The target was the proteolytic subunit of an ATP-dependent Clp protease from flowering plants (Mesangiospermae). Its binding site was a largely helical surface that mixed aliphatic and aromatic side chains with acidic ones.

Target sequence, possibly a single domain of the protein: MSSRCDCRLLAWQVIPFLRGTAFEQPPPDLASFLYKNRIVYLGMCLVPSVTELMLAEFLYLQYEDAEKPIYMYINSTGTTKNGEKLGYETEAFAVYDAMSRYVKIPIFTLCIGNAWGEAALLLAAGAKGNRAALPSSTIMMKQPIGRFQGQATDVDIARKEIRNVKIEMVKLLSRHIGKPMEEIARDIRRPKYFSPSEAVDYGIIDKVLHNVKSQTDAGLVSEVKKELI

Starting minibinder, 81 residues: SEERARRQLEEDKEMFIRFIRLLQASEEEKRENHRIVESAPDLETAARRVARALRSPGRLQPRFAEVYERYAELAEAKARQ

Predicted complex (target, then binder):
């Protein structure tokens, strides 16, 4: 049994999905590897703890070097998983605001597995020309979902709020994709799946990273960074 | 040069405060973090205070604290240059 890439793949996959938390730390060597290579990894659902960690990492990396890009690697189903809502869209909006308003250096985005829902927005929000996906990736856009419980008045208020969230999501997607809001709103009424090449054609990303060679974790990162300009 | 360094510290503190405002923490927690950053004499101290707050009883968020500890170490190293 070959494990040439297994330890590296396992290291990327050992950030476990815990119900709504990201408190479990990556192995020390993985964390150091990510910081050395200026990688912010979104490897699970967007929940408050993940958002807080990503914001701290953006703050750190911008301070560490204000001239080098930040690399954001994405493998996330957004705020839901298996139909269960695990986080709020405001988590994604907080990350988006940090990326678009406060980080002064380019953020190159790469989908390495899934970029679904709010994660697809973050993928599209990367620096133009440097939004990418690996060939086996799946990108999916969908409208926000909500769960409502309580008295009728509380449910009505919640419905209005989810409509406002949808409008904001559609606005941001339209901005980064370059399609009219009405077209985006129509396309996300049902989950819409894209292969990487379809995501390029739609305007979510700029390129598919083919022919990435890897001898080690450092070699893979080096090859991916060479394909991003 | 001393004026440029003082301006840079103010800009760096403003960046901390901008990121604090994005957190989904309570307003009390945000005000506390704002105060401990604003009152710090340098960035190393600001980052160490935030990390200490994240390690305190009731908060105990060591993964986040570690990021701010790395920031503090970097700020200290930059100050030596």
């Amino acid at each position: 049994m070959s494990s040439r890439c297994d330890c590296r793949l396992l290291a990327w996959q050992v950030i476990p999905f815990l119900r709504g938390t990201a408190f479990e730390q990556p192995p020390p060597d993985l964390a150091s590897f990510l910081y050395k290579n200026r990688i912010v990894y979104l490897g699970m659902c967007l929940v408050p703890s993940v958002t807080e960690l990503m914001l701290a990492e953006f703050l750190y990396l911008q301070y560490e070097d204000a001239e080098k890009p930040i690399y954001m690697y994405i493998n996330s189903t957004g705020t839901t998983k298996n139909g269960e809502k695990l986080g709020y869209e405001t988590e994604a909006f907080a990350v988006y605001d940090a990326m678009s308003r406060y980080v002064k250096i380019p953020i190159f985005t790469l989908c390495i597995g899934n970029a679904w829902g709010e994660a697809a927005l973050l993928l599209a929000a990367g620096a133009k020309g440097n939004r990418a996906a690996l060939p086996s990736s799946t990108i999916m856009m969908k409208q926000p979902i909500g769960r409502f419980q309580g008295q009728a008045t509380d449910v009505d208020i919640a419905r209005k709020e989810i409509r406002n969230v949808k409008i904001e999501m559609v606005k941001l997607l339209s901005r980064h994709i370059g399609k009219p809001m009405e077209e985006i709103a129509r396309d996300i009424r049902r989950p819409k799946y894209f292969s990487p090449s379809e995501a390029v054609d739609y305007g979510i990303i700029d390129k598919v990273l083919h022919n990435v060679k890897s001898q080690t974790d450092a070699g893979l990162v080096s090859e991916v960074k060479k394909e991003l300009i | 040069s001393e004026e440029r360094a003082r301006r840079q510290l103010e800009e760096d503190k403003e960046m901390f405060i901008r990121f604090i405002r994005l957190l989904q923490a309570s307003e009390e927690e945000k005000r506390e973090n704002h105060r401990i950053v604003e009152s710090a004499p340098d960035l190393e101290t600001a980052a160490r205070r935030v990390a200490r707050a994240l390690r305190s009883p009731g908060r105990l968020q060591p993964r986040f604290a570690e990021v701010y500890e790395r920031y503090a170490e970097l700020a200290e190293a930059k100050a030596r240059q």

The minibinder met this site mainly through its first and fourth helices. Each trial compared one binder mutation with the best design so far, called the template. All structures and outcomes were computed, and statements about binding reflect predicted interface quality without experimental support.

## Trial 1: Gln24Ser

Gln24Ser was predicted to leave binding essentially unchanged and was not kept. This loop glutamine only grazed target Thr90, Glu91 and Ala94, and serine made similarly faint contact with target Pro48, Glu52 and Glu91. Neither appeared to contribute much in this setting.

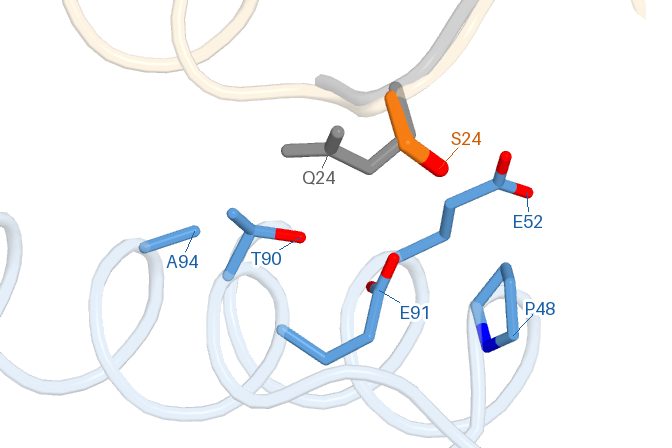
Gln24Ser, with the old side chain in gray, the new one in orange, and target Pro48, Glu52, Thr90, Glu91 and Ala94 in blue. Only one of the repeated predictions is pictured each time, with dashes for its possible hydrogen bonds; the text follows the consensus of the predictions, so the two can differ.

## Trial 2: Tyr68Phe

Tyr68Phe was predicted to diminish binding sharply. The tyrosine, in helix 4, had rested on target Ala56, whereas the variant could not be placed reliably. The missing hydroxyl apparently mattered, although that contact did not explain why.

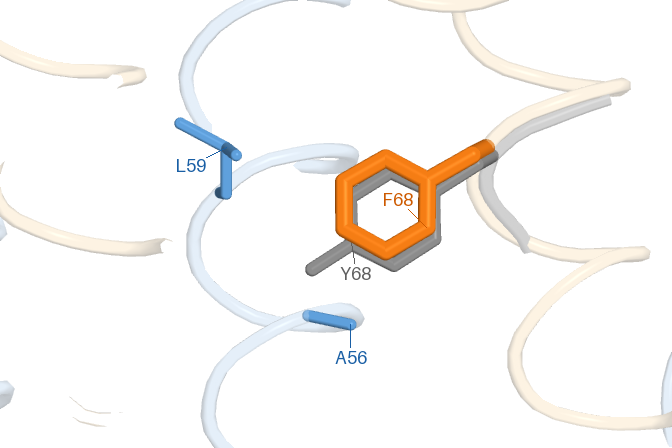
Tyr68Phe beside target Ala56 and Leu59.

## Trial 3: Tyr71Thr

The Tyr71Thr variant was expected to be a much weaker binder. From helix 4, the tyrosine had covered target Leu59, Tyr60 and Tyr63, while threonine scarcely reached the last two. Binder Met15 also lost contact with target Tyr102. A short side chain probably could not span this broad hydrophobic patch.

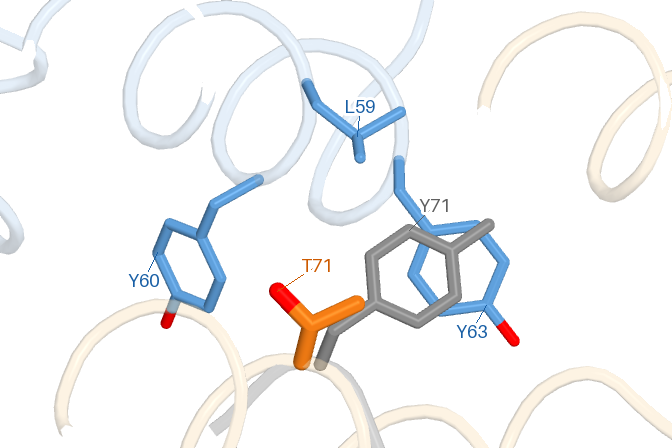
Tyr71Thr with target Leu59, Tyr60 and Tyr63.

## Trial 4: Leu23Gly

Leu23Gly was predicted to boost binding greatly, and the variant became the template. The loop leucine had pressed against target Glu52. Glycine only brushed target Glu52 and Leu55, but the backbone of binder Gln24 gained a hydrogen bond to that glutamate. Removing a greasy group beside the carboxylate, and freeing the backbone, may have let the loop settle into this polar contact.

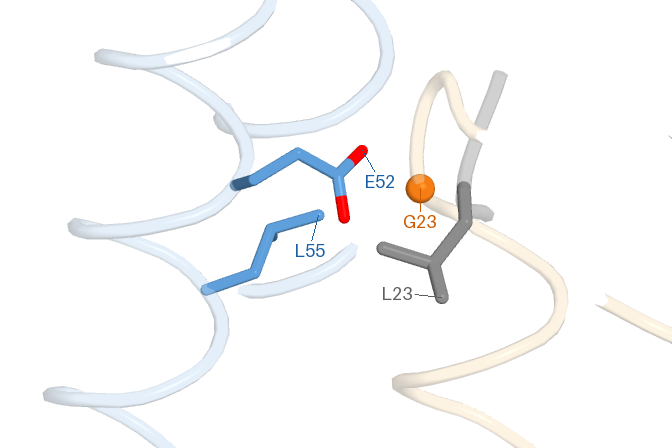
Leu23Gly near target Glu52 and Leu55.

## Trial 5: Arg18Trp

With Arg18Trp, the design was expected to be a weaker binder. Both side chains at this helix 1 position lay against target Tyr102. Binder Arg63 gained contact with target Leu53, but binder Leu22 parted from target Asp97, suggesting that the bulky indole disturbed neighbouring packing.

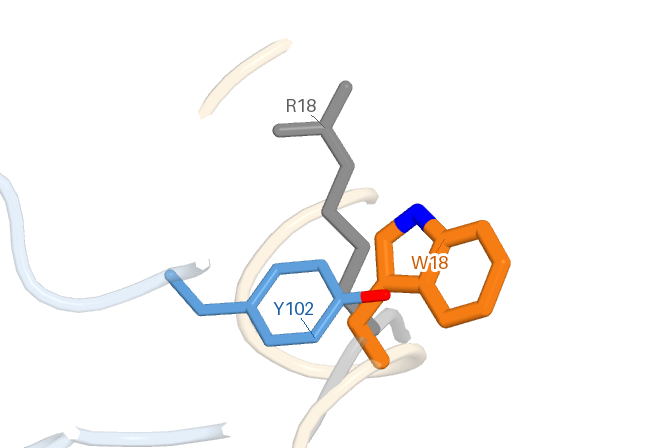
Arg18Trp beside target Tyr102.

## Trial 6: Gln24Ser

On the Gly23 template, Gln24Ser made no appreciable difference to predicted binding and was set aside. Serine retained the backbone bond to target Glu52 and added hydrogen bonds to that residue and the target Pro48 backbone, while the backbone of binder Ala25 also bonded to the glutamate. Lost packing against target Glu91 may have offset these gains.

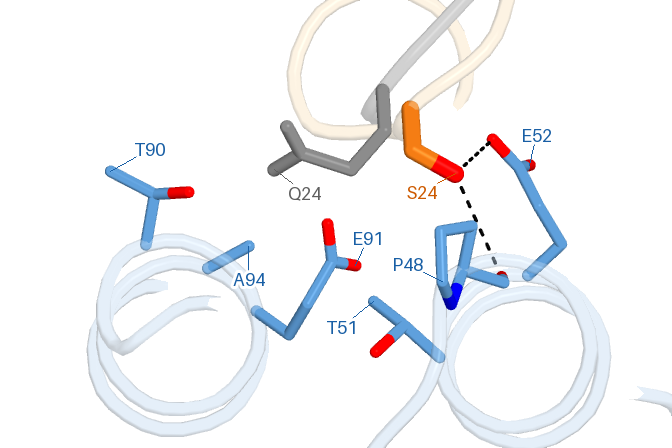
Gln24Ser among target Pro48, Thr51, Glu52, Thr90 and Glu91.

## Trial 7: Ala75Lys

Ala75Lys was predicted to diminish binding substantially. Either residue at this helix 4 position touched target Tyr63, and the variant even gained contacts, including a hydrogen bond from binder Lys78 to that tyrosine's backbone. The contacts therefore left the result unexplained, though a long, charged side chain may fit poorly here.

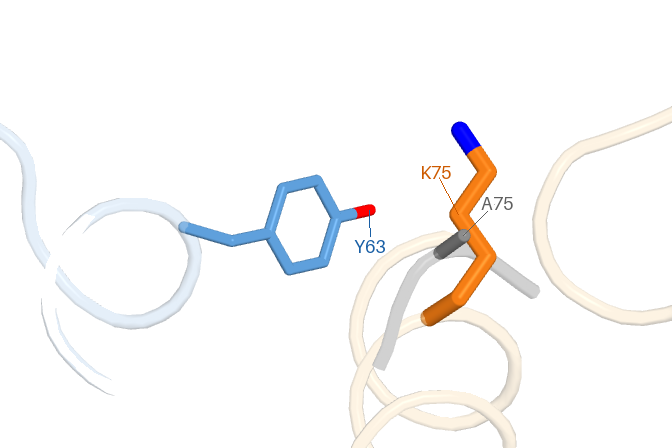
Ala75Lys next to target Tyr63.

## Trial 8: Arg63Ile

The Arg63Ile variant was expected to bind about as well as the template, which was retained. This helix 4 arginine only skimmed target Cys7, Leu10 and Leu53. Isoleucine sat more firmly on target Leu53, and binder Lys78 bonded to the target Tyr63 backbone, with no evident net benefit.

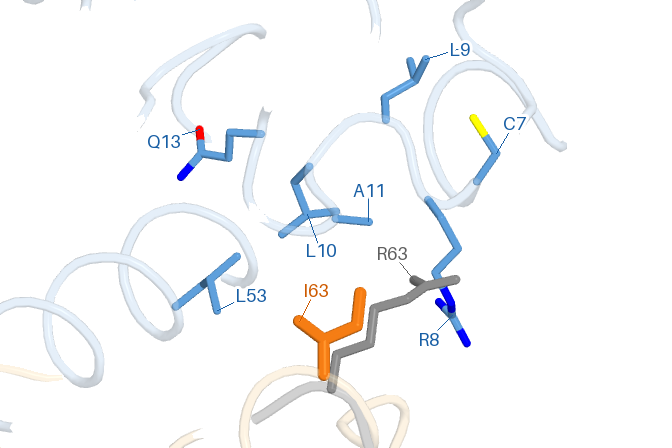
Arg63Ile with target residues including Cys7, Leu10 and Leu53.

## Trial 9: Lys78Leu

Lys78Leu was predicted to diminish binding severely. The lysine, late in helix 4, had lain against target Tyr63, and no dependable complex emerged with leucine. Hydrophobicity alone seemed insufficient to replace a flexible chain with a charged tip.

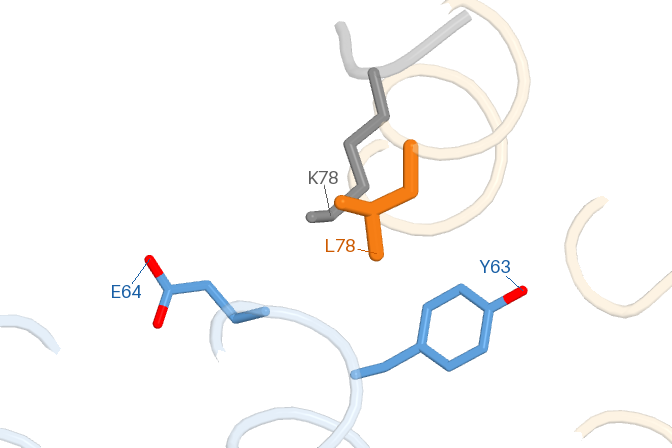
Lys78Leu near target Tyr63 and Glu64.

## Trial 10: Phe64Gln

The Phe64Gln variant was expected to be a stronger binder and became the template, carrying Leu23Gly with it. In helix 4, phenylalanine had contacted target Ser49, Glu52 and Leu53, of which glutamine kept only Glu52. Binder Gln24 gained a hydrogen bond to target Thr90, and the binder Ala25 backbone gained one to target Glu52. Binder Arg63 settled on target Leu53, although binder Tyr71 lost its packing with target Tyr60. A polar amide plausibly suited the glutamate's surroundings better than an aromatic ring.

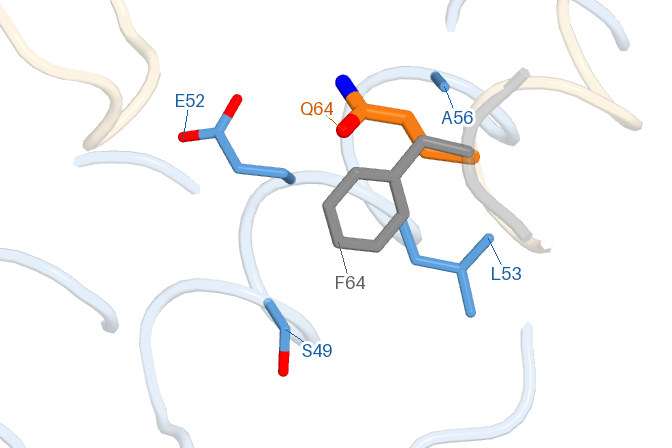
Phe64Gln with target Ser49, Glu52, Leu53 and Ala56.

## Trial 11: Leu22Asp

Leu22Asp was predicted to diminish binding markedly. The helix 1 leucine had nestled against target Asp97, Ala98 and Tyr102. Aspartate kept only the tyrosine, adding a hydrogen bond to it, while binder Phe19 lost target Ala98 and binder Gln24 lost its bond to target Thr90. Replacing hydrophobic packing with a negative charge near target Asp97 was probably costly.

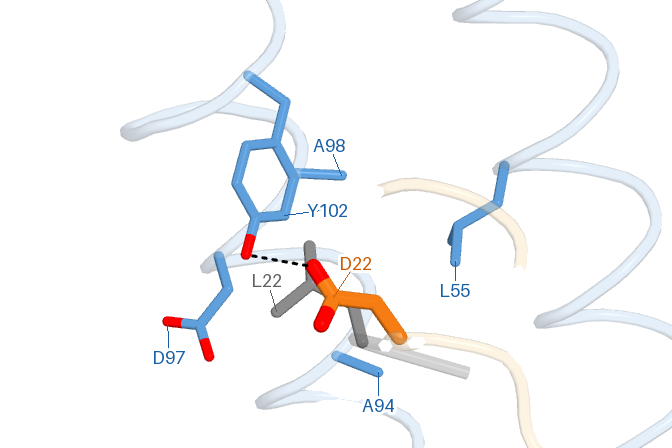
Leu22Asp among target Leu55, Asp97, Ala98 and Tyr102.

## Trial 12: Lys78Val

Lys78Val was expected to give a far weaker binder. In this template, lysine both leaned on target Tyr63 and hydrogen-bonded to its backbone, whereas the valine variant had no trustworthy placement. Like leucine, valine lacks the reach and amino group that this position appeared to need.

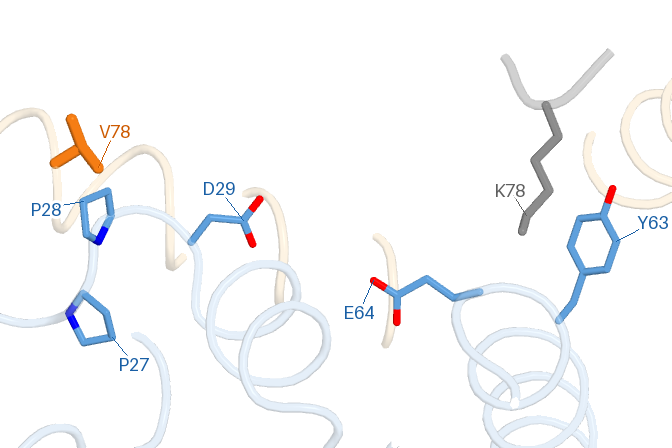
Lys78Val, laid onto the template's pose, with target Pro27, Pro28, Asp29, Tyr63 and Glu64.

## Trial 13: Phe19Ser

Phe19Ser was predicted to diminish binding greatly. From helix 1, the ring had engaged target Leu55, Phe58, Leu59, Ala98 and Tyr102, but serine hardly reached target Leu55 and Ala56. The binder shifted, and new contacts from its Gln64 to target Ser49 and Leu53 apparently could not compensate for the vacated hydrophobic pocket.

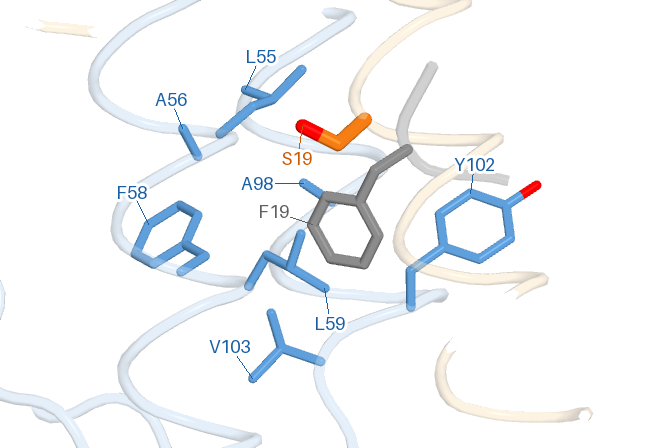
Phe19Ser with target Leu55, Phe58, Leu59, Ala98 and Tyr102.

## Trial 14: Arg63Tyr

The Arg63Tyr variant was expected to be a much weaker binder. Arginine now rested on target Leu53, and with tyrosine the binding arrangement became uncertain. Because isoleucine had been tolerated, albeit on an earlier template, ring bulk seemed a likelier cause than lost charge.

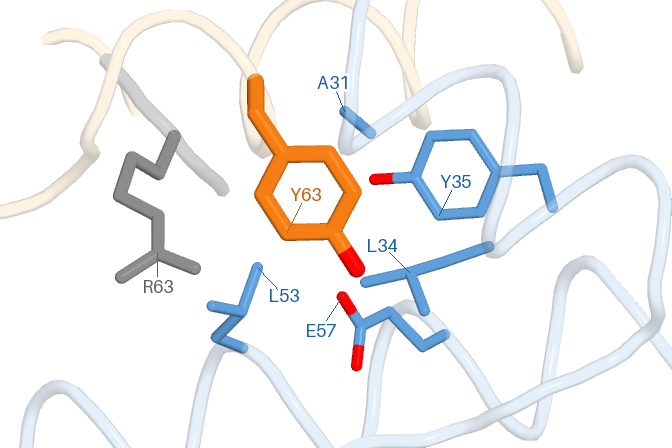
Arg63Tyr, laid onto the template's pose, with target Leu34, Tyr35, Leu53 and Glu57.

## Trial 15: Phe16Val

Phe16Val was predicted to diminish binding steeply. The helix 1 phenylalanine had contacted target Leu59, and the variant could not be positioned with confidence. Valine may have been too short to reach, and its branching is also less favorable in a helix.

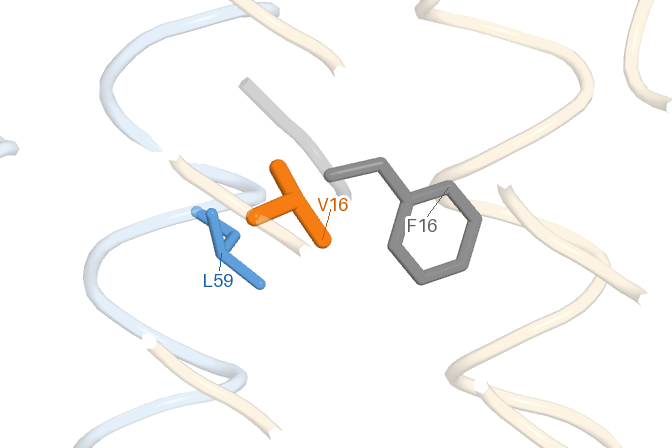
Phe16Val beside target Leu59.

## Trial 16: Phe19Val

With Phe19Val, the design was expected to be a far weaker binder. Of the ring's partners, valine retained only target Leu55. The binder moved, and its Leu22 left target Asp97 and Ala98, while new contacts included a salt bridge from binder Arg59 to target Glu52. Together with serine, this suggested that the pocket required bulk as well as hydrophobicity.

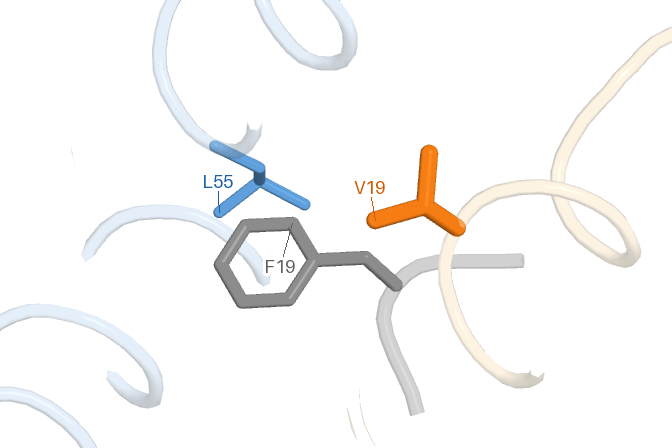
Phe19Val and target Leu55, with the template laid onto the variant's pose.

## Trial 17: Gln24Ser

On the Leu23Gly + Phe64Gln template, Gln24Ser was predicted to diminish binding sharply. Glutamine now lay against target Pro48, Thr51 and Glu91, and hydrogen-bonded to target Thr90 and, through its backbone, target Glu52. With serine, the binder shifted and this position met only target Tyr88. A previously neutral mutation had probably become costly because the glutamine was now more closely engaged.

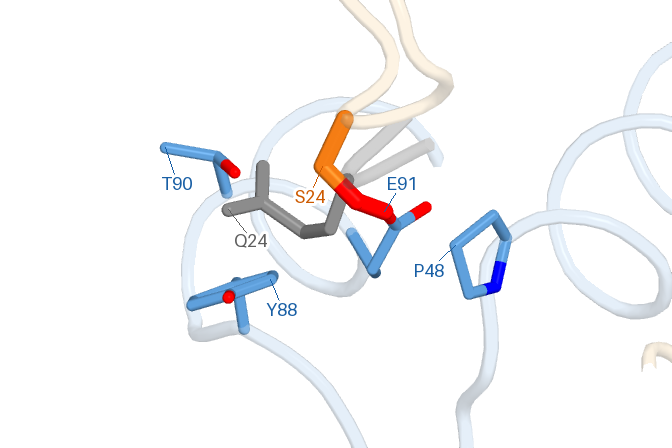
Gln24Ser and target Pro48, Tyr88, Thr90 and Glu91, with the template laid onto the variant's pose.

## The resulting design and its interface

The best design carried Leu23Gly + Phe64Gln and was expected to be a much stronger binder than the start, with a confidently predicted interface.

Final sequence: SEERARRQLEEDKEMFIRFIRLGQASEEEKRENHRIVESAPDLETAARRVARALRSPGRLQPRQAEVYERYAELAEAKARQ

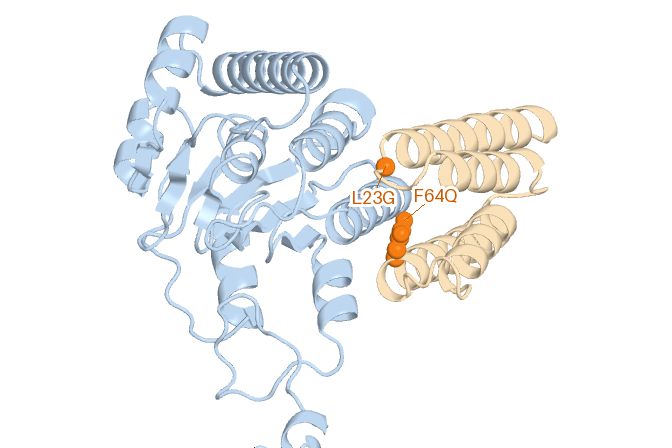
The final complex, with the target in pale blue, the binder in pale orange and side chains differing from the start as orange spheres.

The predictions favored large hydrophobic side chains at the centre of the interface: binder Phe19 in the pocket around target Leu55 and Phe58, binder Phe16 on target Leu59, and binder Leu22 against target Ala98 and Tyr102. Along binder helix 4, they favored tyrosines at 68 and 71, with a small Ala75 and a long, hydrogen-bonding Lys78 beside target Tyr63.

Around target Glu52, the preference was for polar contact, supplied by glycine at binder position 23, glutamines at 24 and 64, and a loop backbone free to form hydrogen bonds. The predictions argued against bulky hydrophobic groups beside this glutamate, smaller replacements for the central aromatics, aspartate at binder position 22, lysine at 75, and large rings at 18 or 63.